Designing a minibinder for an Escallonia pectinesterase inhibitor domain-containing protein

How can a binder grip helices that mix charged side chains, small polar groups and tryptophans? Covering such a surface displaces water, and buried polar groups need new partners. This is the problem posed by our target, a pectinesterase inhibitor domain-containing protein from Escallonia.

Target sequence: MYVVGTATSAVPTTFIEGSCKVTRFPAVCVQSLSAQATAIGRDPQKLAQTSLFVSLARAKSTKLFMLQLAKLRGLRANEHAALKDCLDNMDDGVDRLRQSVREFEELVKAQGEDILWHKSNIATWVSSAMDSEETCKDGLNQPALDGKMKNSITTRIEDATKVTSNALAFLNTL

Starting minibinder, 78 residues: MVLSALSASQKEELLKIIERYEGGGLAGVFEGYKEFLKKETDKDVRKDVRKFFRRFLKMTDRMRPKAIAKALKRILKQ

Predicted structure:
């Protein structure tokens, strides 16, 4: 494997690439974080914090996509019901990730045993967000919903979940 | 919130899981929640358990453990 780049300067992603190897989804990990290489540097705490923020952004983007689908395409009654249930779960997931981001700000200020307490709380909220994302996806797993709506939503949820899983992995190594 | 799919025994088990918060923090409660869901296959029960746990998590933002346990006991009596 080699990096395809120019002879001109580019912000190194070596730390991100190395760190992402421990995650379940290394390719998604690198792709989701490479634009943030300067902000992350070689700081594991900034890596975890940035990955959590990216996870929140992807969950919000997925929720917005689902809201637009609910408005613009017109849906049969069963599609509307499934989408509504899935949106409720995504909303919970977004709330837990938002809570996690806020708590991480407290983690960076903390000392001693408070660090472990904040880390444990954040890990629990991130894990709960993943549970909500998976519940949304599982609720769409019905033959009557097969089609472009289910496929496009499922693809986005899977991406958001992978990014969230990678963030949890980095949090757990702090 | 009404949790009509839950038996009295299941409600008792959920309260024991929530009580882990005082001694084991949020991680202990989440582990108990995951264990409960692994064993349970009834879709209505699983839905009610998720509702209960999500209500618990919302309460942890601003309430002390004893107050949370008291409030959830009242909810489970409904």
């Amino acid at each position: 494997m080699y990096v395809v780049g120019t002879a001109t300067s580019a912000v190194p992603t070596t730390f991100i690439e190395g760190s992402c190897k421990v995650t379940r989804f290394p390719a998604v990990c690198v792709q989701s974080l490479s634009a943030q290489a300067t902000a992350i540097g070689r700081d594991p705490q900034k890596l975890a914090q940035t990955s959590l923020f990216v996870s929140l952004a992807r969950a919000k983007s997925t929720k917005l996509f689902m809201l637009q689908l609910a408005k613009l395409r017109g849906l049969r009654a069963n599609e509307h019901a499934a989408l509504k249930d899935c949106l409720d779960n995504m909303d919970d997931g977004v709330d837990r990730l938002r809570q996690s981001v806020r708590e991480f700000e407290e983690l960076v200020k903390a000392q001693g045993e408070d660090i472990l307490w904040h880390k444990s709380n954040i890990a629990t909220w991130v894990s709960s967000a993943m549970d909500s994302e998976e519940t949304c996806k599982d609720g769409l797993n019905q033959p009557a919903l097969d089609g472009k709506m289910k496929n496009s939503i499922t693809t986005r949820i899977e991406d958001a979940t992978k990014v969230t899983s990678n963030a949890l992995a980095f949090l757990n190594t702090l | 919130m009404v949790l009509s799919a839950l038996s009295a025994s299941q409600k008792e088990e959920l309260l024991k899981i929530i009580e882990r918060y005082e001694g084991g923090g949020l991680a202990g409660v989440f582990e108990g929640y995951k264990e409960f869901l692994k064993k349970e296959t009834d879709k209505d029960v699983r839905k009610d358990v998720r509702k209960f746990f999500r209500r618990f998590l919302k309460m942890t933002d601003r309430m002390r453990p004893k107050a949370i346990a008291k409030a959830l006991k009242r909810i489970l009596k409904q």

All structures and effects on binding described here are computed predictions, not laboratory measurements. Each trial mutates the working design, the best binder so far, and is compared with it. Residues belong to the binder unless marked as the target's.

1. What does L26→F/F30→A do? On binder helix 2, L26 rests against target N121, T124 and W125, and F30 against target T124, S127 and S128. Prediction: The variant ranks lower, with no reliable placement on the target. Alanine may leave small polar residues uncovered, or the ring at 26 may crowd its neighbours.

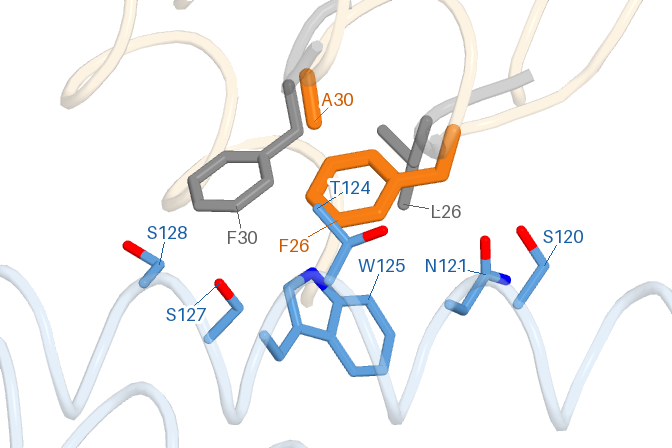
L26→F/F30→A near target N121, T124, W125 and S128, with old side chains gray, new ones orange and target residues blue. These views use one predicted model apiece and draw its polar contacts as dashes; a bond that most other predictions lack is treated as absent in the text.

2. How does F30→L/Y33→R/D61→T fare? F30 covers the patch around target S127, Y33 hydrogen-bonds to target D131, and loop residue D61 grazes target Q99 and R102. Prediction: It underperforms in silico, and its pose is uncertain. Arginine could in principle pair with target D131, but that may not repay the loss of two aromatic rings.

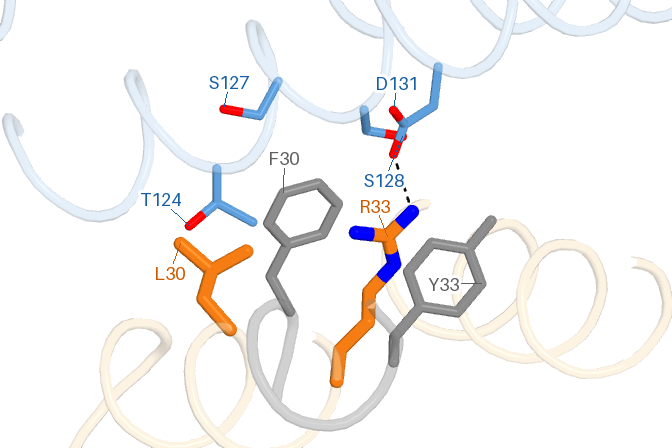
F30→L/Y33→R beside target T124, S127, S128 and D131.

3. What about Y33→M alone? The tyrosine both lies against target D131 and hydrogen-bonds to it. Prediction: The mutation is expected to hurt, and no dependable complex emerges. Methionine is flexible and has no side-chain hydrogen-bond donor, so tyrosine's hydroxyl, its rigid ring or both probably matter.

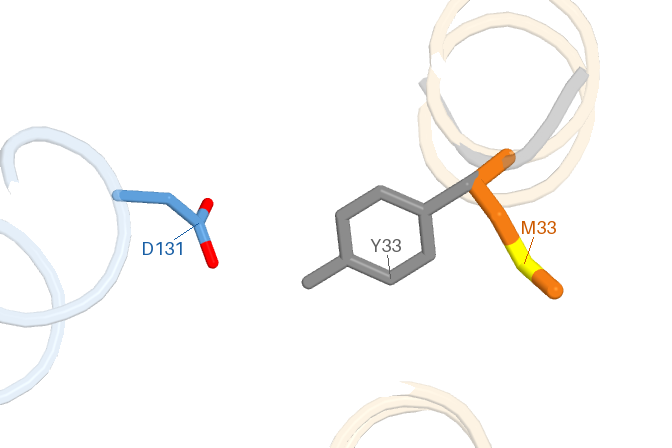
Y33→M near target D131, overlaid on the working design's pose.

4. What follows from A27→L/F30→T/R54→S? A27 brushes target S120 and T124, while F30 covers the adjoining patch. On helix 3, R54 forms a salt bridge with target D92 and a hydrogen bond with target N89. Prediction: This is a poorer predicted binder, without a settled pose. Added bulk at 27 or lost reach at 30 and 54 could be responsible.

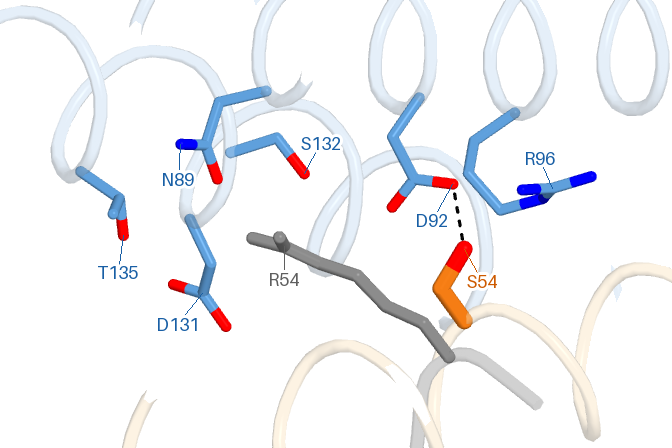
R54→S with target N89, D92 and R96.

5. How does R54→Y/D61→H compare? Rings replace the arginine paired with target D92 and the aspartate at the edge of target Q99 and R102. Prediction: The pair ranks lower, and its contacts cannot be trusted. Giving up charges that complement the nearby target residues is a plausible cost.

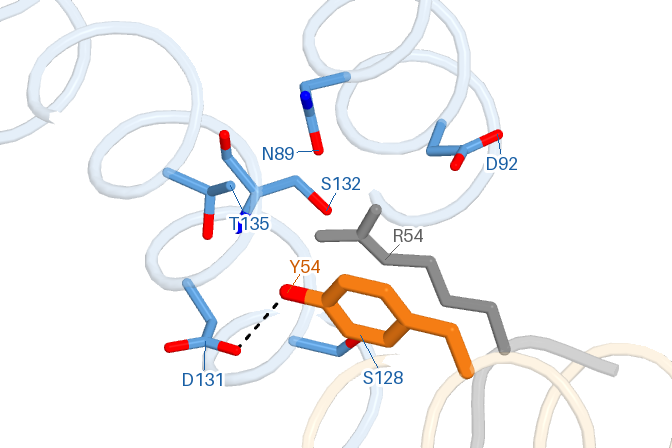
R54→Y with target N89, D92 and S132.

6. What happens with Y33→Q/L57→V/K58→R? Y33 bonds to target D131; on helix 3, L57 leans on target R96, which K58 only just reaches. Prediction: The set is predicted to impair binding and yields no clear docking position. Glutamine can still donate hydrogen bonds and valine is still hydrophobic, but both may fall short of their partners.

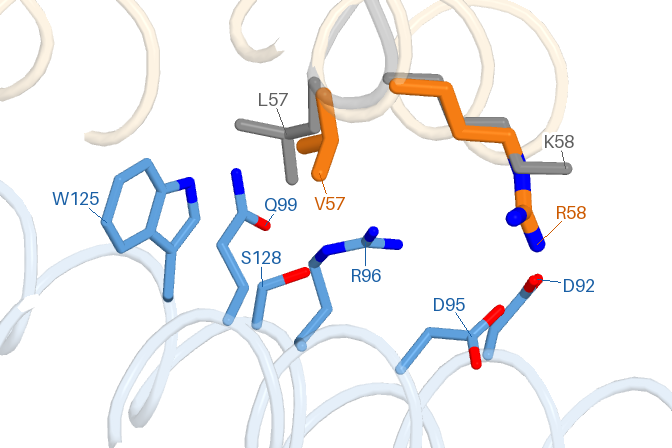
L57→V/K58→R near target D95, R96 and Q99, overlaid on the working design's pose.

7. Where does A27→V/R54→N/L57→I rank? A27 skims target S120 and T124, R54 engages target N89 and D92, and L57 meets target R96. Prediction: It ranks lower, with an unresolved interface. Valine and isoleucine branch next to the backbone and may suit these helices less well, although no mutation is isolated here.

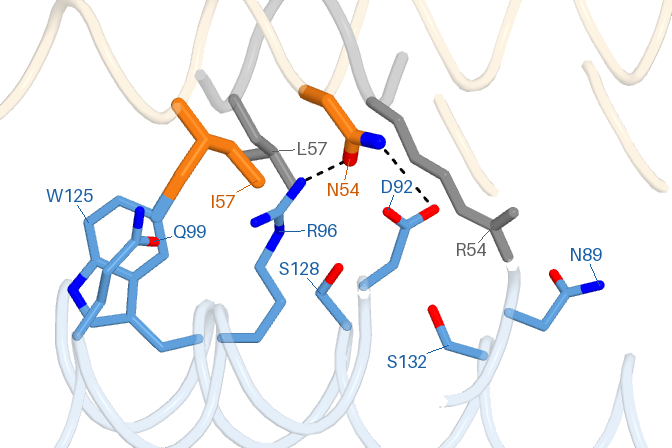
R54→N/L57→I among target N89, D92, R96 and W125.

8. What does R54→W/D61→N bring? It neutralizes the partner of target D92 and the acid lying loosely by target Q99 and R102. Prediction: The variant underperforms in silico and cannot be placed reliably. Bulky tryptophan may fit this polar patch poorly. The starting sequence remains the working design.

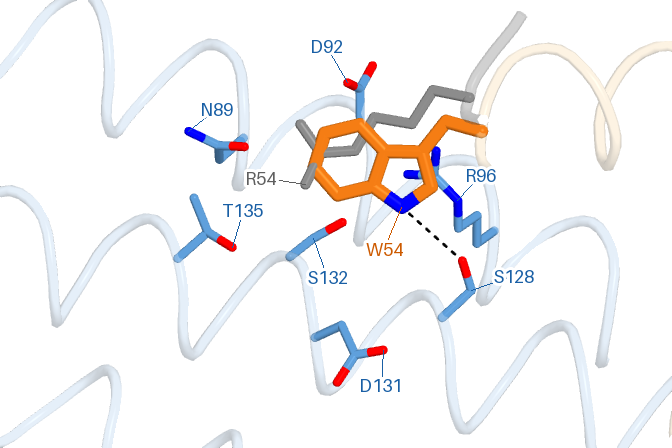
R54→W beside target N89, D92 and R96.

9. What is the effect of L26→R/R54→N? L26 contacts target N121, T124 and W125, while R54 bonds to target N89 and D92. Prediction: The pair ranks higher and becomes the working design. R26 keeps leucine's contacts and adds a hydrogen bond to target N121; N54 hydrogen-bonds to target D92 in place of the salt bridge. L57 now reaches target W125, and D61 hydrogen-bonds to target Q99. Shorter asparagine may let helix 3 settle closer, but it also appeared in trial 7, so its context seems to matter.

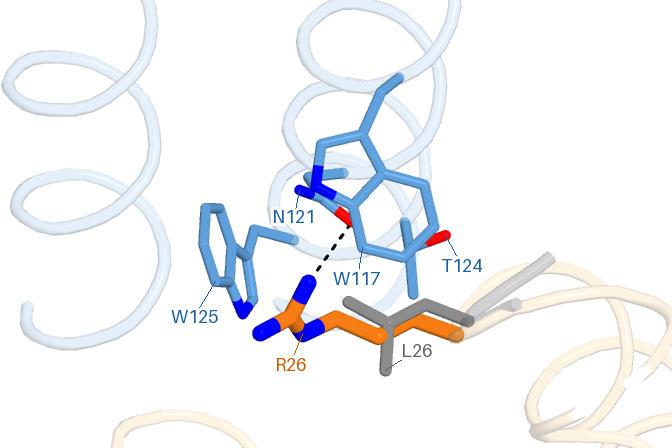
L26→R with target W117, N121, T124 and W125.

10. How does R50→W play out? This helix 3 arginine lies against target T135. Prediction: It is expected to hurt severely, leaving no credible pose. Target acids, including D131, lie nearby, so a flexible cation probably suits the spot better than a broad, neutral ring.

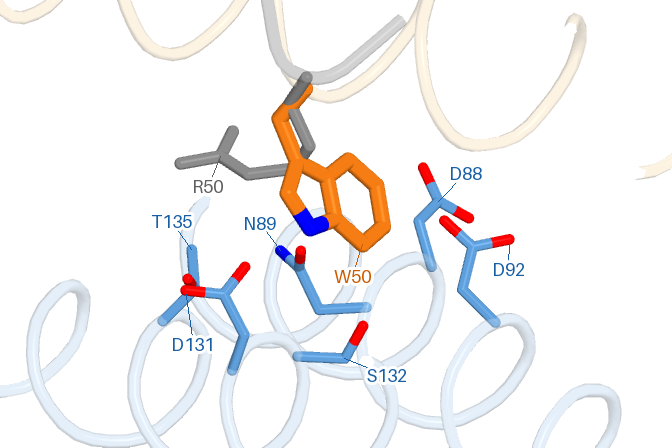
R50→W near target D92, D131 and T135, overlaid on the working design's pose.

11. What comes of T60→S? It removes a methyl group from a helix 3 residue with no lasting target contact. Prediction: The variant outperforms the working design in silico and is carried forward. S60 makes no steady contact either, and D61 loses its hydrogen bond to target Q99. The contacts do not explain the gain.

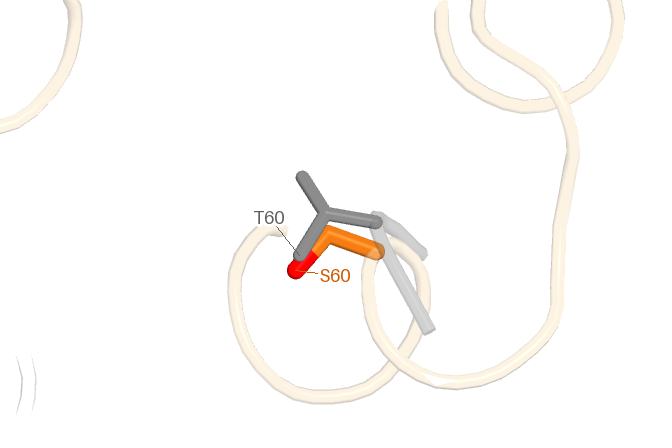
T60→S, with no target residue close enough to draw.

12. How does M59→K/D61→E/I68→V fare? M59 and I68, on helices 3 and 4, have no regular target partner, and D61 grazes target Q99 and R102. Prediction: It ranks lower. Yet E61 hydrogen-bonds to target Q99, touches target W125 and pairs with target R102, while N54, L57 and K58 gain polar contacts. R26 stops packing against target N121. That loss, or weaker hydrophobic packing within the binder, may outweigh the new bonds.

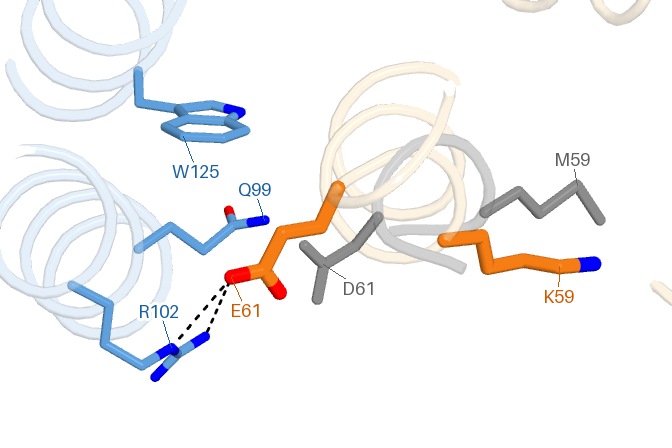
D61→E/M59→K with target Q99, R102 and W125.

13. What about A27→P/I68→V? The backbone of A27 now hydrogen-bonds to target T124, whereas I68 has no stable target contact. Prediction: This is a far poorer predicted binder, with no trustworthy pose. Proline lacks a backbone amide hydrogen and can distort helices, making it the likelier cause.

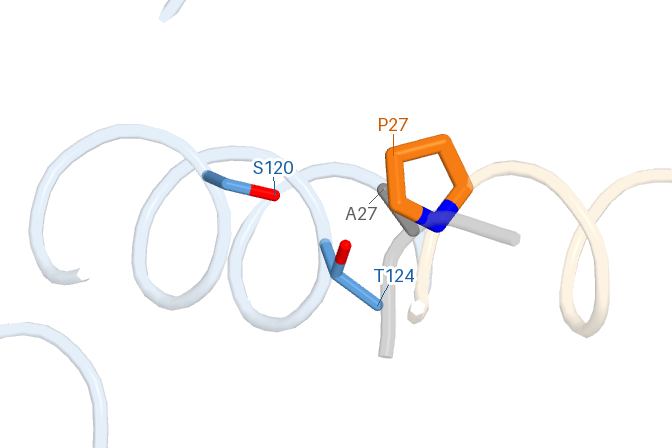
A27→P beside target S120 and T124.

14. What does Y21→S/F30→E/F53→L do? Y21, on helix 1, has no persistent target contact; F30 covers target T124, S127 and S128; F53 brushes target S128. Prediction: The set is predicted to impair binding greatly, and placement becomes uncertain. Removing three aromatic rings may weaken both fold and interface, and glutamate may repel target D131.

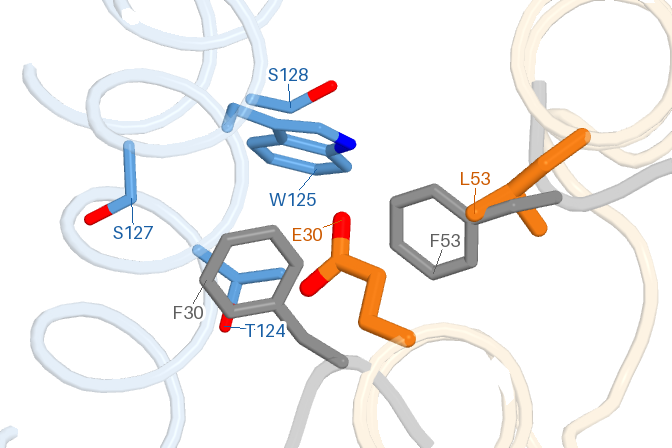
F30→E/F53→L near target T124, S127 and S128, overlaid on the working design's pose.

15. Where does K34→Q/L57→I rank? K34, on helix 2, forms a salt bridge with target D131, and L57 nestles against target R96 and W125. Prediction: It ranks far lower, without a dependable interface. Glutamine cannot keep the charge pair, and isoleucine changes the packing shape; either could be costly.

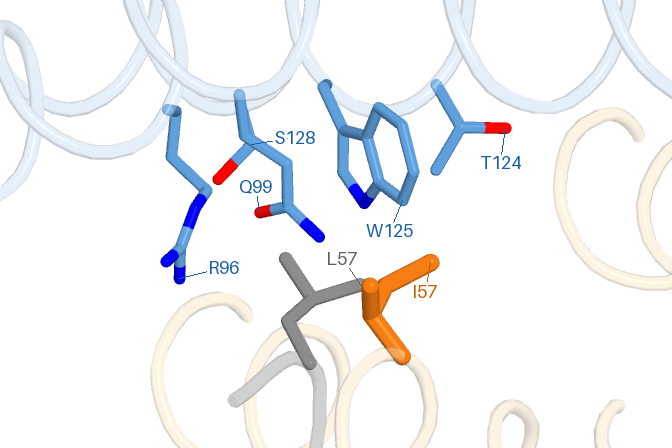
L57→I with target R96, Q99 and W125.

16. What follows from F30→L/K34→N/D61→L? F30 sits over target T124, S127 and S128, K34 pairs with target D131, and D61 lightly touches target Q99 and R102. Prediction: The variant underperforms badly in silico and finds no convincing pose. Reduced coverage at 30 and the removal of two complementary charges are possible reasons.

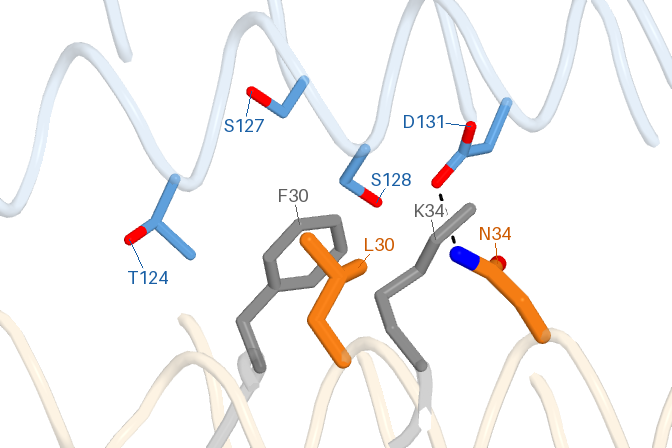
F30→L/K34→N beside target T124, S127, S128 and D131.

17. How does A5→K/R26→L/K70→E compare? Loop residue A5 and helix 4 residue K70 lack steady target contacts, while R26 hydrogen-bonds to target N121 and lies along target T124 and W125. Prediction: It is a better predicted binder and becomes the working design. Restored L26 packs against the same three residues without the hydrogen bond. Y21 meets target W117, N54 bonds to target R96, and the L57 backbone bonds to target Q99, though R50 loses a salt bridge to target D131. Leucine may allow a closer fit, but the two charge changes could also contribute.

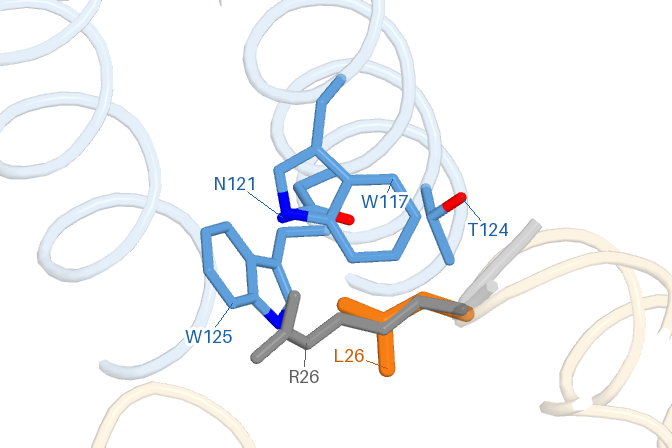
R26→L with target W117, N121, T124 and W125.

18. What happens with I17→L/A27→P/D61→E? I17, on helix 1, has no steady target partner, and the A27 backbone bonds to target T124. D61 now hydrogen-bonds to target Q99, touches target W125 and pairs with target R102. Prediction: The set is expected to hurt substantially. P27 loses the backbone bond, and E61 keeps the salt bridge but loses its hydrogen bond. Y21 parts from target W117, and K58 loses its bonds to target D95 and Q99. As in trial 13, proline is a likely but unproven cause.

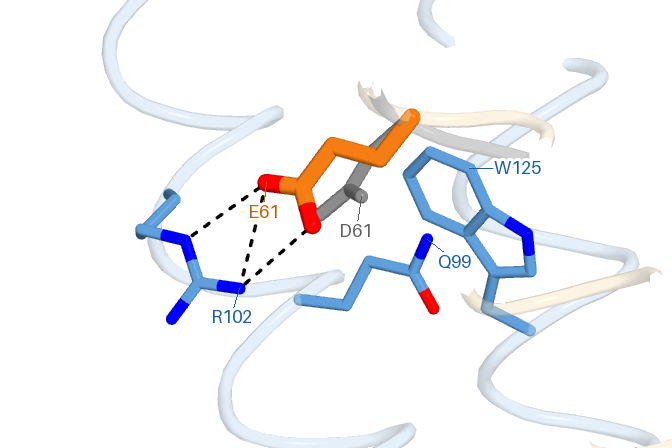
D61→E beside target Q99, R102 and W125.

The best design comes from trial 17. It carries A5→K/R54→N/T60→S/K70→E and ranks far higher than the start, with a confidently predicted interface.

Final sequence: MVLSKLSASQKEELLKIIERYEGGGLAGVFEGYKEFLKKETDKDVRKDVRKFFNRFLKMSDRMRPKAIAEALKRILKQ

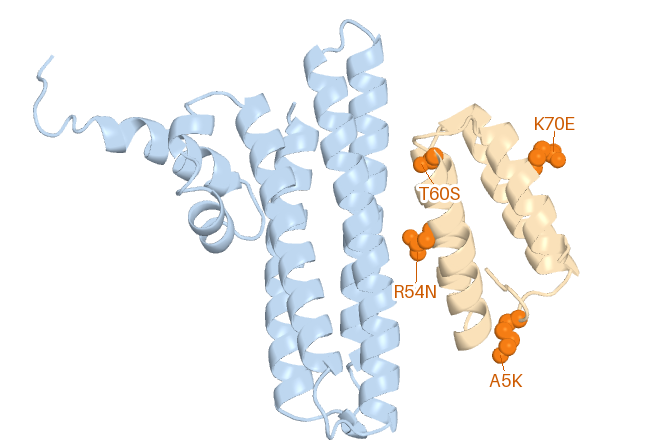
The whole final complex, with the target pale blue, the binder pale orange and side chains that differ from the start as orange spheres.

The predictions favor hydrophobic coverage of the target's tryptophans and small polar residues: Y21 on target W117, L26 on target N121, T124 and W125, and F30 on target T124, S127 and S128. Arginine can also pack at 26. Alongside these, they favor a small residue at 27 whose backbone can bond to target T124, and tyrosine at 33 for target D131.

Along helix 3 and the following loop, they favor matched polar partners around L57, which packs against target R96 and W125. N54 hydrogen-bonds to target D92 and R96, and S60, in the final complex, to target W125. K47 and K58 pair with target D85 and D95 respectively, R50 rests on target T135, and D61 engages target Q99 and R102.

The clearest things to avoid are methionine at 33 and tryptophan at 50, each tested alone. Proline at 27, replacement of F30 or K34, and valine or isoleucine at 57 are also disfavored, though only tested alongside other mutations. Extra contacts alone do not guarantee better predicted binding.